Mutational analysis of a minibinder against dormancy related protein

The target is dormancy related protein, represented by a sequence that may cover only one of its domains. The site under study consists of a β-strand near the start of the chain and an adjacent, largely nonpolar helical surface.

Target sequence: MKEGSCIINTTSVTAYAGSPQQLLDYLSTKGSIVSFTRGLALRLVDKGIRVNGVAPGPIWTPLQPATLPAYEVEYLGSDVPMGRAGQPYEMAPSYVFLASNQCSSYMTGQVLHPNGGTIING

Starting binder, 64 residues: MTEEEKLKLNEILTDFFSTGKPKTVTFKSSDGTIVIVRIYREDGYIIIELYSDDDSKTIIIREI

Here is the predicted structure of the unmutated complex.
């Protein structure tokens, strides 16, 4: 990768908050991405490559909403403080911010949390 | 990235997160610079390449 390029790893709010409904393999995978982001960021600092992450909460996916008609749109994200799921356009800006050296040149090894208000402290 | 580049990337990423379809977009910024943005999947990664004049940047997003 060329100097000024960046890496953005996608993890999940569940890596930080856990979930009794998620399989432990999923949680471990998302948690490992957090640690990997930190390690890789430190290894690439001398190359001028920033490595950060995004940990979304519930986001509307375009995959198969008609497969589960009983799963109403309104229930996805009803338990986050904002009371709704985010949309793709509410996820994209986190990636743009981290990709822009102008905006985030002093950030590496960090994770943004577009999650509808679930409080994360770490 | 310039403000124009950020706005265009935001549109491209929003579309990609909504549809999953790869795309290439070429636009001319207000200073006359030609910018090419390619977005595609490779081995569980989303690769975004930005090219402008003598400069190129790569953004790698690990897929969810």
């Amino acid at each position: 990768m060329k100097e000024g390029s960046c890496i953005i790893n996608t993890t999940s709010v569940t890596a930080y908050a856990g979930s009794p409904q998620q399989l432990l393999d999923y949680l471990s995978t998302k948690g490992s991405i957090v640690s990997f982001t930190r390690g890789l960021a430190l290894r690439l600092v001398d190359k001028g490559i920033r490595v950060n992450g995004v940990a979304p909460g519930p986001i509307w996916t375009p995959l198969q909403p008609a497969t589960l008609p009983a799963y109403e749109v309104e229930y996805l994200g009803s338990d986050v403080p904002m009371g709704r799921a985010g949309q793709p356009y509410e996820m994209a800006p986190s990636y743009v911010f981290l990709a822009s050296n102008q905006c985030s040149s002093y950030m590496t090894g960090q994770v943004l949390h577009p999650n509808g208000g679930t409080i994360i402290n770490g | 990235m310039t403000e124009e580049e950020k706005l265009k990337l935001n549109e491209i990423l929003t579309d990609f997160f909504s549809t999953g379809k790869p795309k290439t977009v070429t636009f001319k910024s207000s200073d006359g610079t030609i910018v090419i943005v390619r977005i595609y999947r490779e081995d569980g990664y989303i690769i975004i390449e930005l090219y402008s004049d003598d400069d190129s940047k790569t953004i790698i997003i690990r897929e969810i």

In the starting design, the binder's fourth strand pairs with the target strand from C6 to T10, while its first helix lies across the target surface from P88 to C103. All structures and binding outcomes described here are computational predictions, and none comes from an assay. Each trial mutates the best design so far, called the reference, and is compared with it.

Trial 1. The mutation is R to Q at position 62, in the binder's fourth strand, where arginine touches target N9 and F36 and hydrogen-bonds through its backbone to I8 and T10. Predicted binding holds steady, and the starting design remains the reference. Glutamine loses the F36 contact but pairs with the backbones of I8 and T10, suggesting that the main chain matters more here than the side chain.

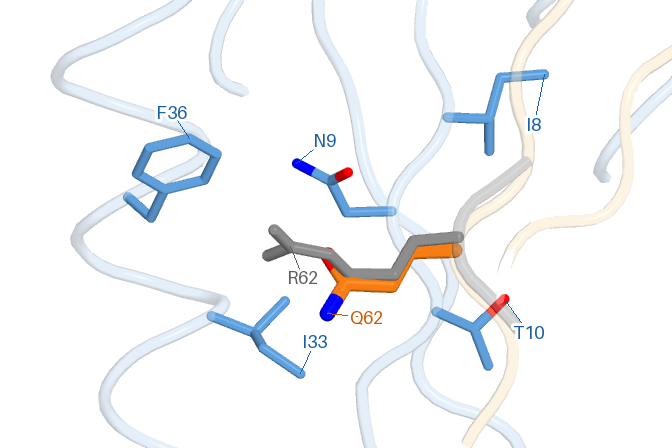
R to Q at position 62, with the old side chain in gray, the new one in orange, and target I8, N9, T10, I33 and F36 in blue. These views use one predicted model apiece and draw its polar contacts as dashes; some don't hold up in repeat predictions, and the text doesn't count them.

Trial 2. The same arginine, beside target N9 and F36, is shortened further by R to N at position 62. This leaves modelled binding essentially unchanged and is not kept. Asparagine makes the same contacts as glutamine, and the loss of helix contacts from binder K6 to target S100 and binder N10 to target V96 has no evident cost.

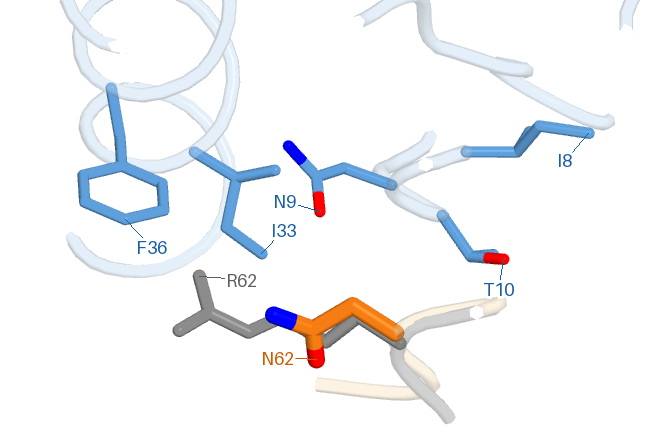
R to N at position 62, with target I8, N9, T10 and F36.

Trial 3. The first helix receives E to L at position 3 and K to E at position 6. E3 only grazes target Q102, whereas K6 hydrogen-bonds to it and rests against target V96, S100 and C103. The complex is expected to be about as stable as before, so neither mutation is retained. L3 makes no lasting contact, while E6 touches V96 and hydrogen-bonds to S100. The tolerated charge reversal suggests that the positive charge of lysine is dispensable.

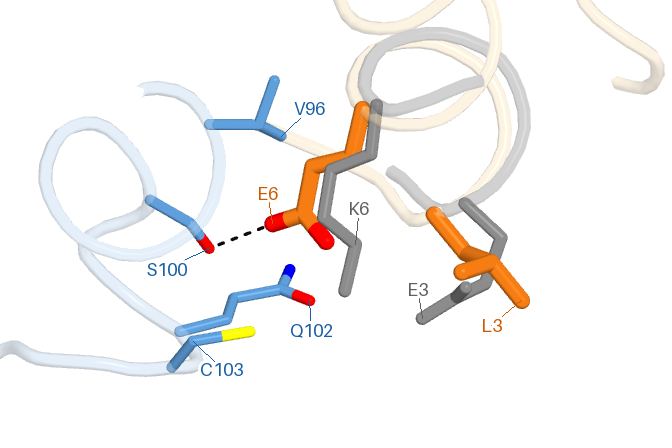
K to E at position 6 and E to L at position 3, with target V96, S100, Q102 and C103.

Trial 4. T to Y at position 14 is combined with I to F at position 61. In the helix, T14 contacts target P88 and Y89, and in the fourth strand, I61 contacts target Y95. Predicted binding drops sharply, and both mutations are discarded. The binder cannot be placed reliably, so the new contacts are unknown. The larger rings may crowd the interface, but neither can be singled out.

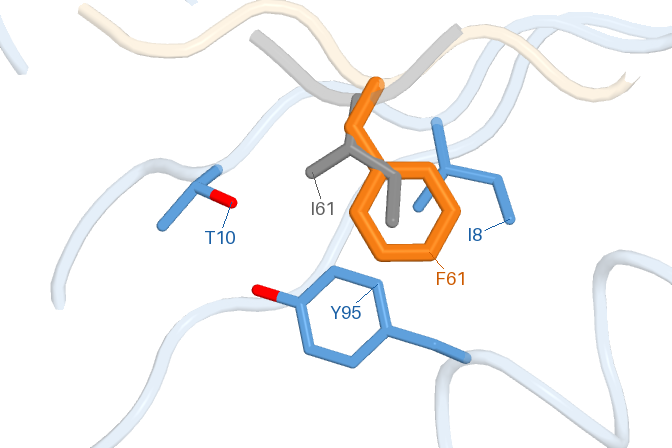
I to F at position 61, with target I8, T10 and Y95.

Trial 5. K to M at position 6 replaces the helix lysine that touches target V96, S100 and C103 and hydrogen-bonds to Q102. The mutation helps modelled binding, and this design becomes the reference. Methionine gives up the hydrogen bond but keeps the other contacts, and binder L13 now reaches target A92 and Y95. An uncharged, flexible side chain probably suits this mostly nonpolar patch better than lysine or glutamate, whose charges are costly to shield from water.

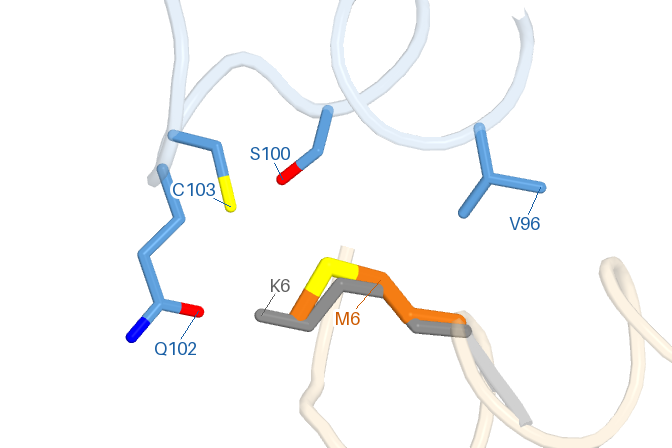
K to M at position 6, with target V96, S100, Q102 and C103.

Trial 6. R to Q at position 62 is applied to the new reference, in which arginine touches target N9 and pairs with the backbones of I8 and T10. The computed complex is about as stable as before, and the reference stands. Glutamine reproduces these contacts, consistent with an interaction made mainly by the backbone.

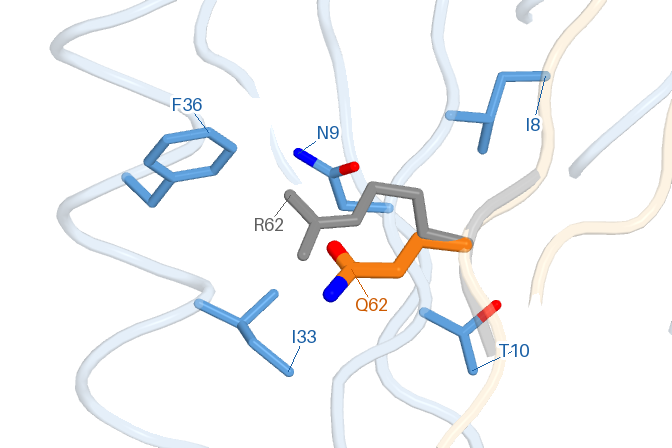
R to Q at position 62, with target I8, N9, T10 and F36.

Trial 7. S to T at position 18 accompanies R to Q at position 62. In the helix, S18 lightly brushes target P62 and P88, while R62 lies along target I8 to T10. Binding holds steady in the prediction, and neither mutation is adopted. Q62 preserves the strand contacts, and T18 adds only a glancing contact with target L63, apparently too little to matter.

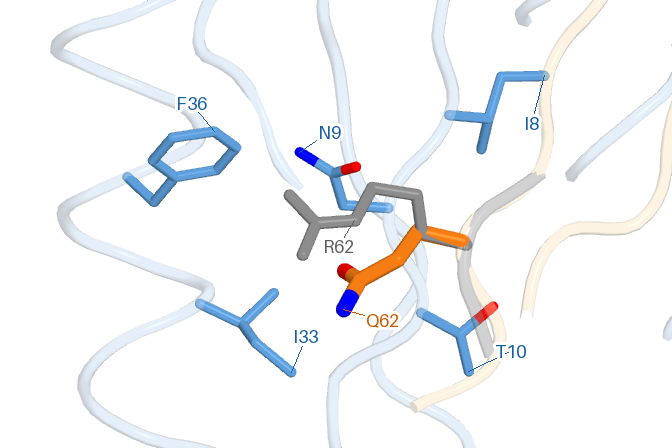
R to Q at position 62, with target I8, N9, T10 and I33.

Trial 8. L to Y at position 9 is paired with R to Q at position 62. The helix leucine touches target V96, and the arginine runs beside target I8 to T10. Together the mutations improve predicted binding, and both enter the reference. Y9 still touches V96, but Q62 now simply rests against T10, as the strand pairing slips by one residue. Binder F16 gains a contact with target L63, S18 settles against target P88, and F17 gains a backbone hydrogen bond to target T61. Binder L13 leaves target A92 and Y95, and binder M1 leaves target S100. Because glutamine alone is neutral in trial 6, tyrosine appears to make the difference, perhaps because its ring reseats the helix.

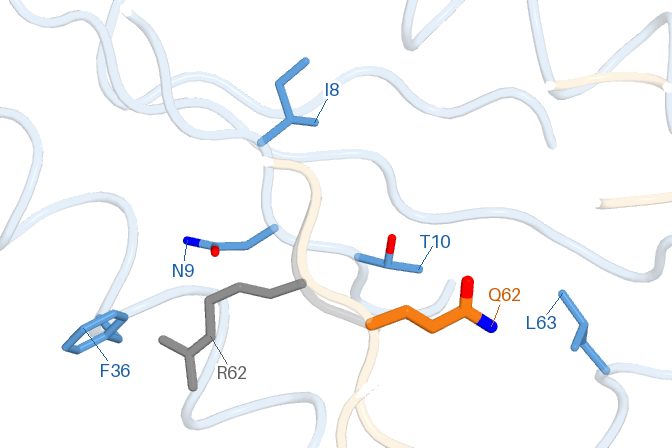
R to Q at position 62, with target I8, N9, T10, F36 and L63.

Trial 9. Y to M at position 9 exchanges the ring beside target V96 for a flexible chain. The complex is predicted to be less stable, so tyrosine stays. Methionine also touches V96, but binder F16 loses target L63, and binder F17 and S18 lose target P88. New contacts, including binder L13 with target A92, do not appear to compensate. The ring may therefore act by positioning the rest of the helix.

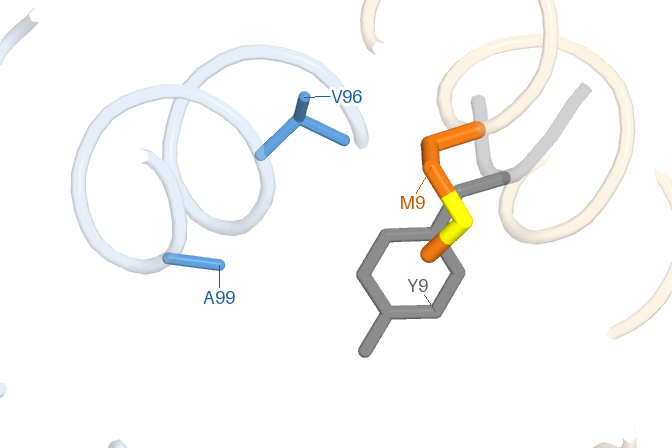
Y to M at position 9, with target V96 and A99.

Trial 10. S to T at position 18 is tested alone, with serine now lying against target P88. Modelled binding holds steady, and serine is retained. Threonine makes the same contact, so its extra methyl group seems to be accommodated without benefit.

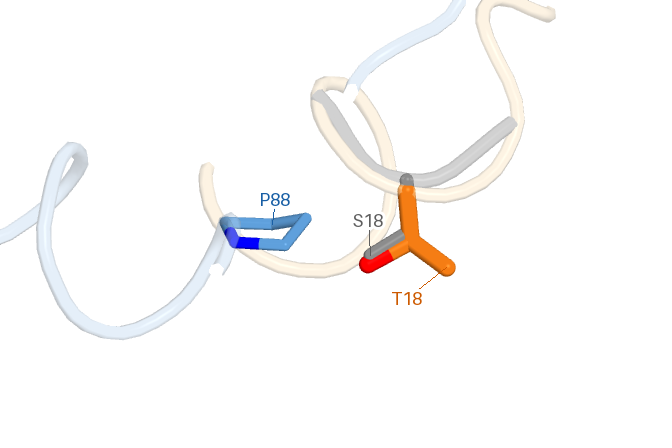
S to T at position 18, with target P88.

Trial 11. Y to L at position 9 is combined with F to Y at position 27. Y9 contacts target V96, while F27, in the first strand, has no persistent target contact. The pair hurts predicted binding and is not kept. L9 touches V96, Y27 stays off the interface, binder T14 loses target P88, and the backbone hydrogen bond to target S5 returns from binder K57 to T58, as in the starting design. This fits a preference for tyrosine at position 9, although position 27 may contribute.

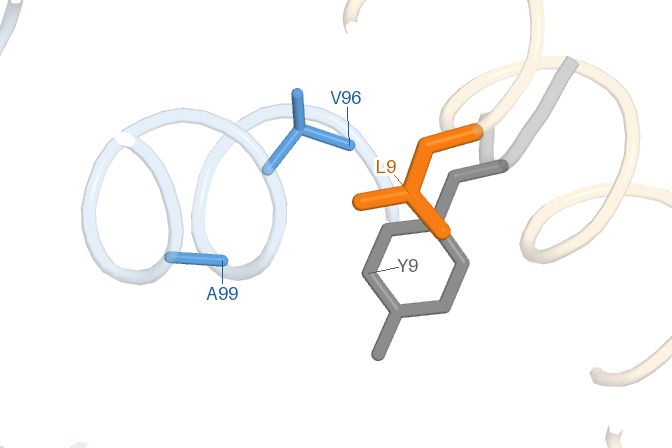
Y to L at position 9, with target V96 and A99.

Trial 12. D to M at position 55 replaces a fourth-strand aspartate that lies against target K2. The complex is expected to be much less stable, and the reference is unchanged. Methionine finds no stable partner and the binder shifts, gaining contacts around target A99 but losing others, including binder N10 with target V96 and binder F16 with target L63. Attraction between aspartate and lysine plausibly helps to anchor this end of the strand.

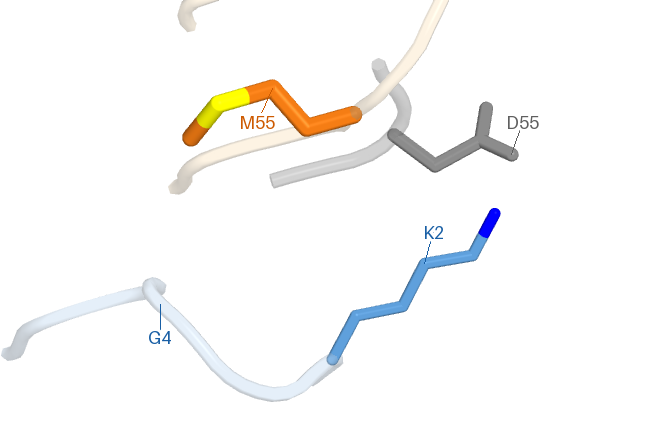
D to M at position 55, with target K2 and G4.

Trial 13. The helix receives E to D at position 4 and S to T at position 18. E4 has no regular target partner, and S18 touches target P88. Computed binding stays about level, and neither mutation is carried forward. D4 remains clear of the target and T18 keeps P88, as might be expected of conservative substitutions.

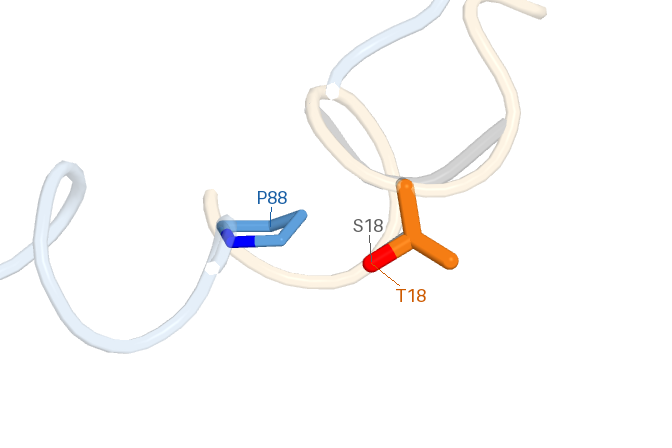
S to T at position 18, with target P88.

Trial 14. I to L at position 12 alters a helix residue with no sustained target contact. This severely weakens predicted binding, and isoleucine stays. Leucine does not engage the target either, yet the binder moves: M6 loses target V96 and S100, while L13 gains target A92 and Y95. Direct contacts do not explain the result, but the different branching may disturb packing within the binder.

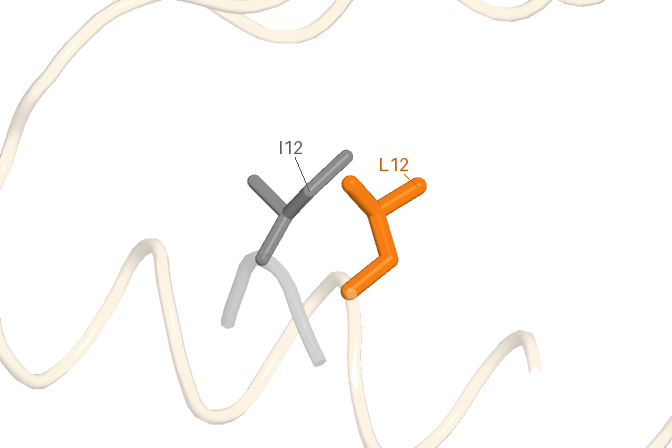
I to L at position 12, with no target residue near enough to be drawn.

Trial 15. V to M at position 37, in the second strand, is paired with D to K at position 54, in a loop. Neither original residue consistently touches the target. The modelled complex is far less stable, and both mutations are rejected. The new residues also lie off the interface, but pairing with target S5 and C6 passes from binder K57 to T58. Internal crowding by methionine or an unfavorable charge change could be responsible, and the trial does not separate them.

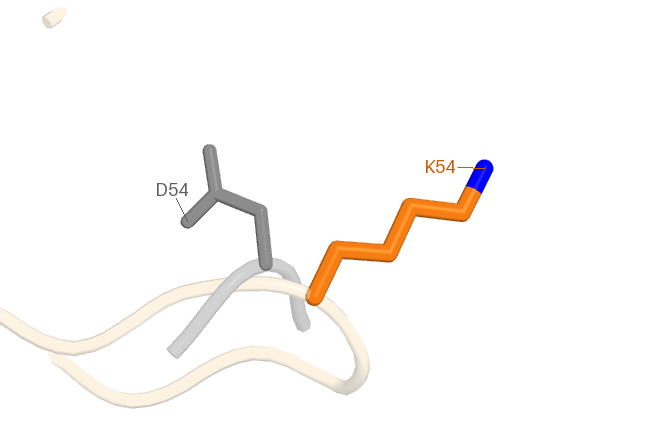
D to K at position 54, with the old binder overlaid on the new pose and no target residue near enough to be drawn.

Trial 16. E to W at position 63 replaces a fourth-strand glutamate that touches target T29 and makes a backbone hydrogen bond to target K30. Predicted binding drops, and glutamate is retained. Tryptophan contacts target T10 instead, and binder Y9 and N10 both lose target V96. The bulky ring probably fits this polar spot poorly, and it removes a negative charge near K30.

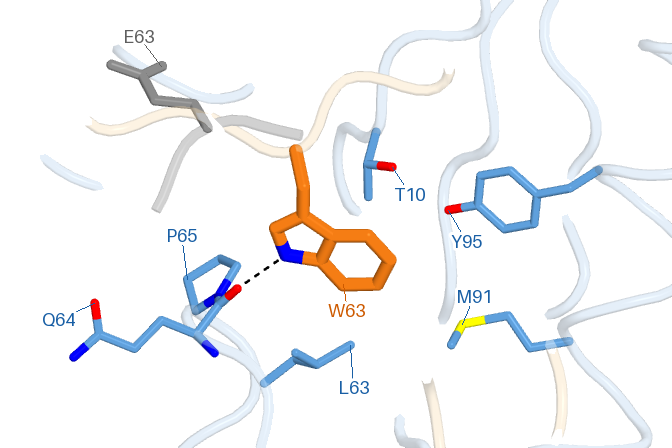
E to W at position 63, with the old binder overlaid on the new pose and target T10, L63, M91 and Y95 among the residues drawn.

The best design overall is that of trial 8, which carries K to M at position 6, L to Y at position 9 and R to Q at position 62. It is predicted to bind far better than the starting design, and its interface is modelled with confidence.

Final binder: MTEEEMLKYNEILTDFFSTGKPKTVTFKSSDGTIVIVRIYREDGYIIIELYSDDDSKTIIIQEI

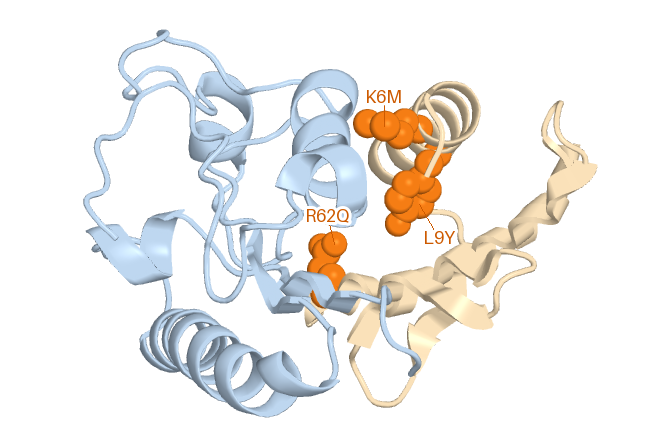
The final complex, with the target in pale blue, the binder in pale orange and the side chains that differ from the start as orange spheres.

The predictions favor a binder that covers the target's helical surface with a largely nonpolar helix face. Methionine is preferred to a charged residue at position 6, against target V96, S100 and C103, and tyrosine to leucine or methionine at position 9, beside V96. Binder F16 meets target L63, and F17 sits among target L63, P88, M91, A92 and Y95, although neither phenylalanine is varied. Binder T14 and a small residue at position 18, either serine or threonine, flank target P88.

The other half of the interface is backbone pairing of binder K57, I59 and I61 with target C6, I8 and T10, supported by the side chains of binder T58 and I60. Position 62 accepts arginine, glutamine or asparagine in the starting design, while the predictions favor keeping acidic residues at position 55, near target K2, and position 63, near target K30. They disfavor large nonpolar replacements at those two positions, aromatic residues introduced together at 14 and 61, and methionine at 37 combined with lysine at 54. They also favor retaining isoleucine at position 12, where even a conservative mutation with no direct target contact can displace the modelled binder.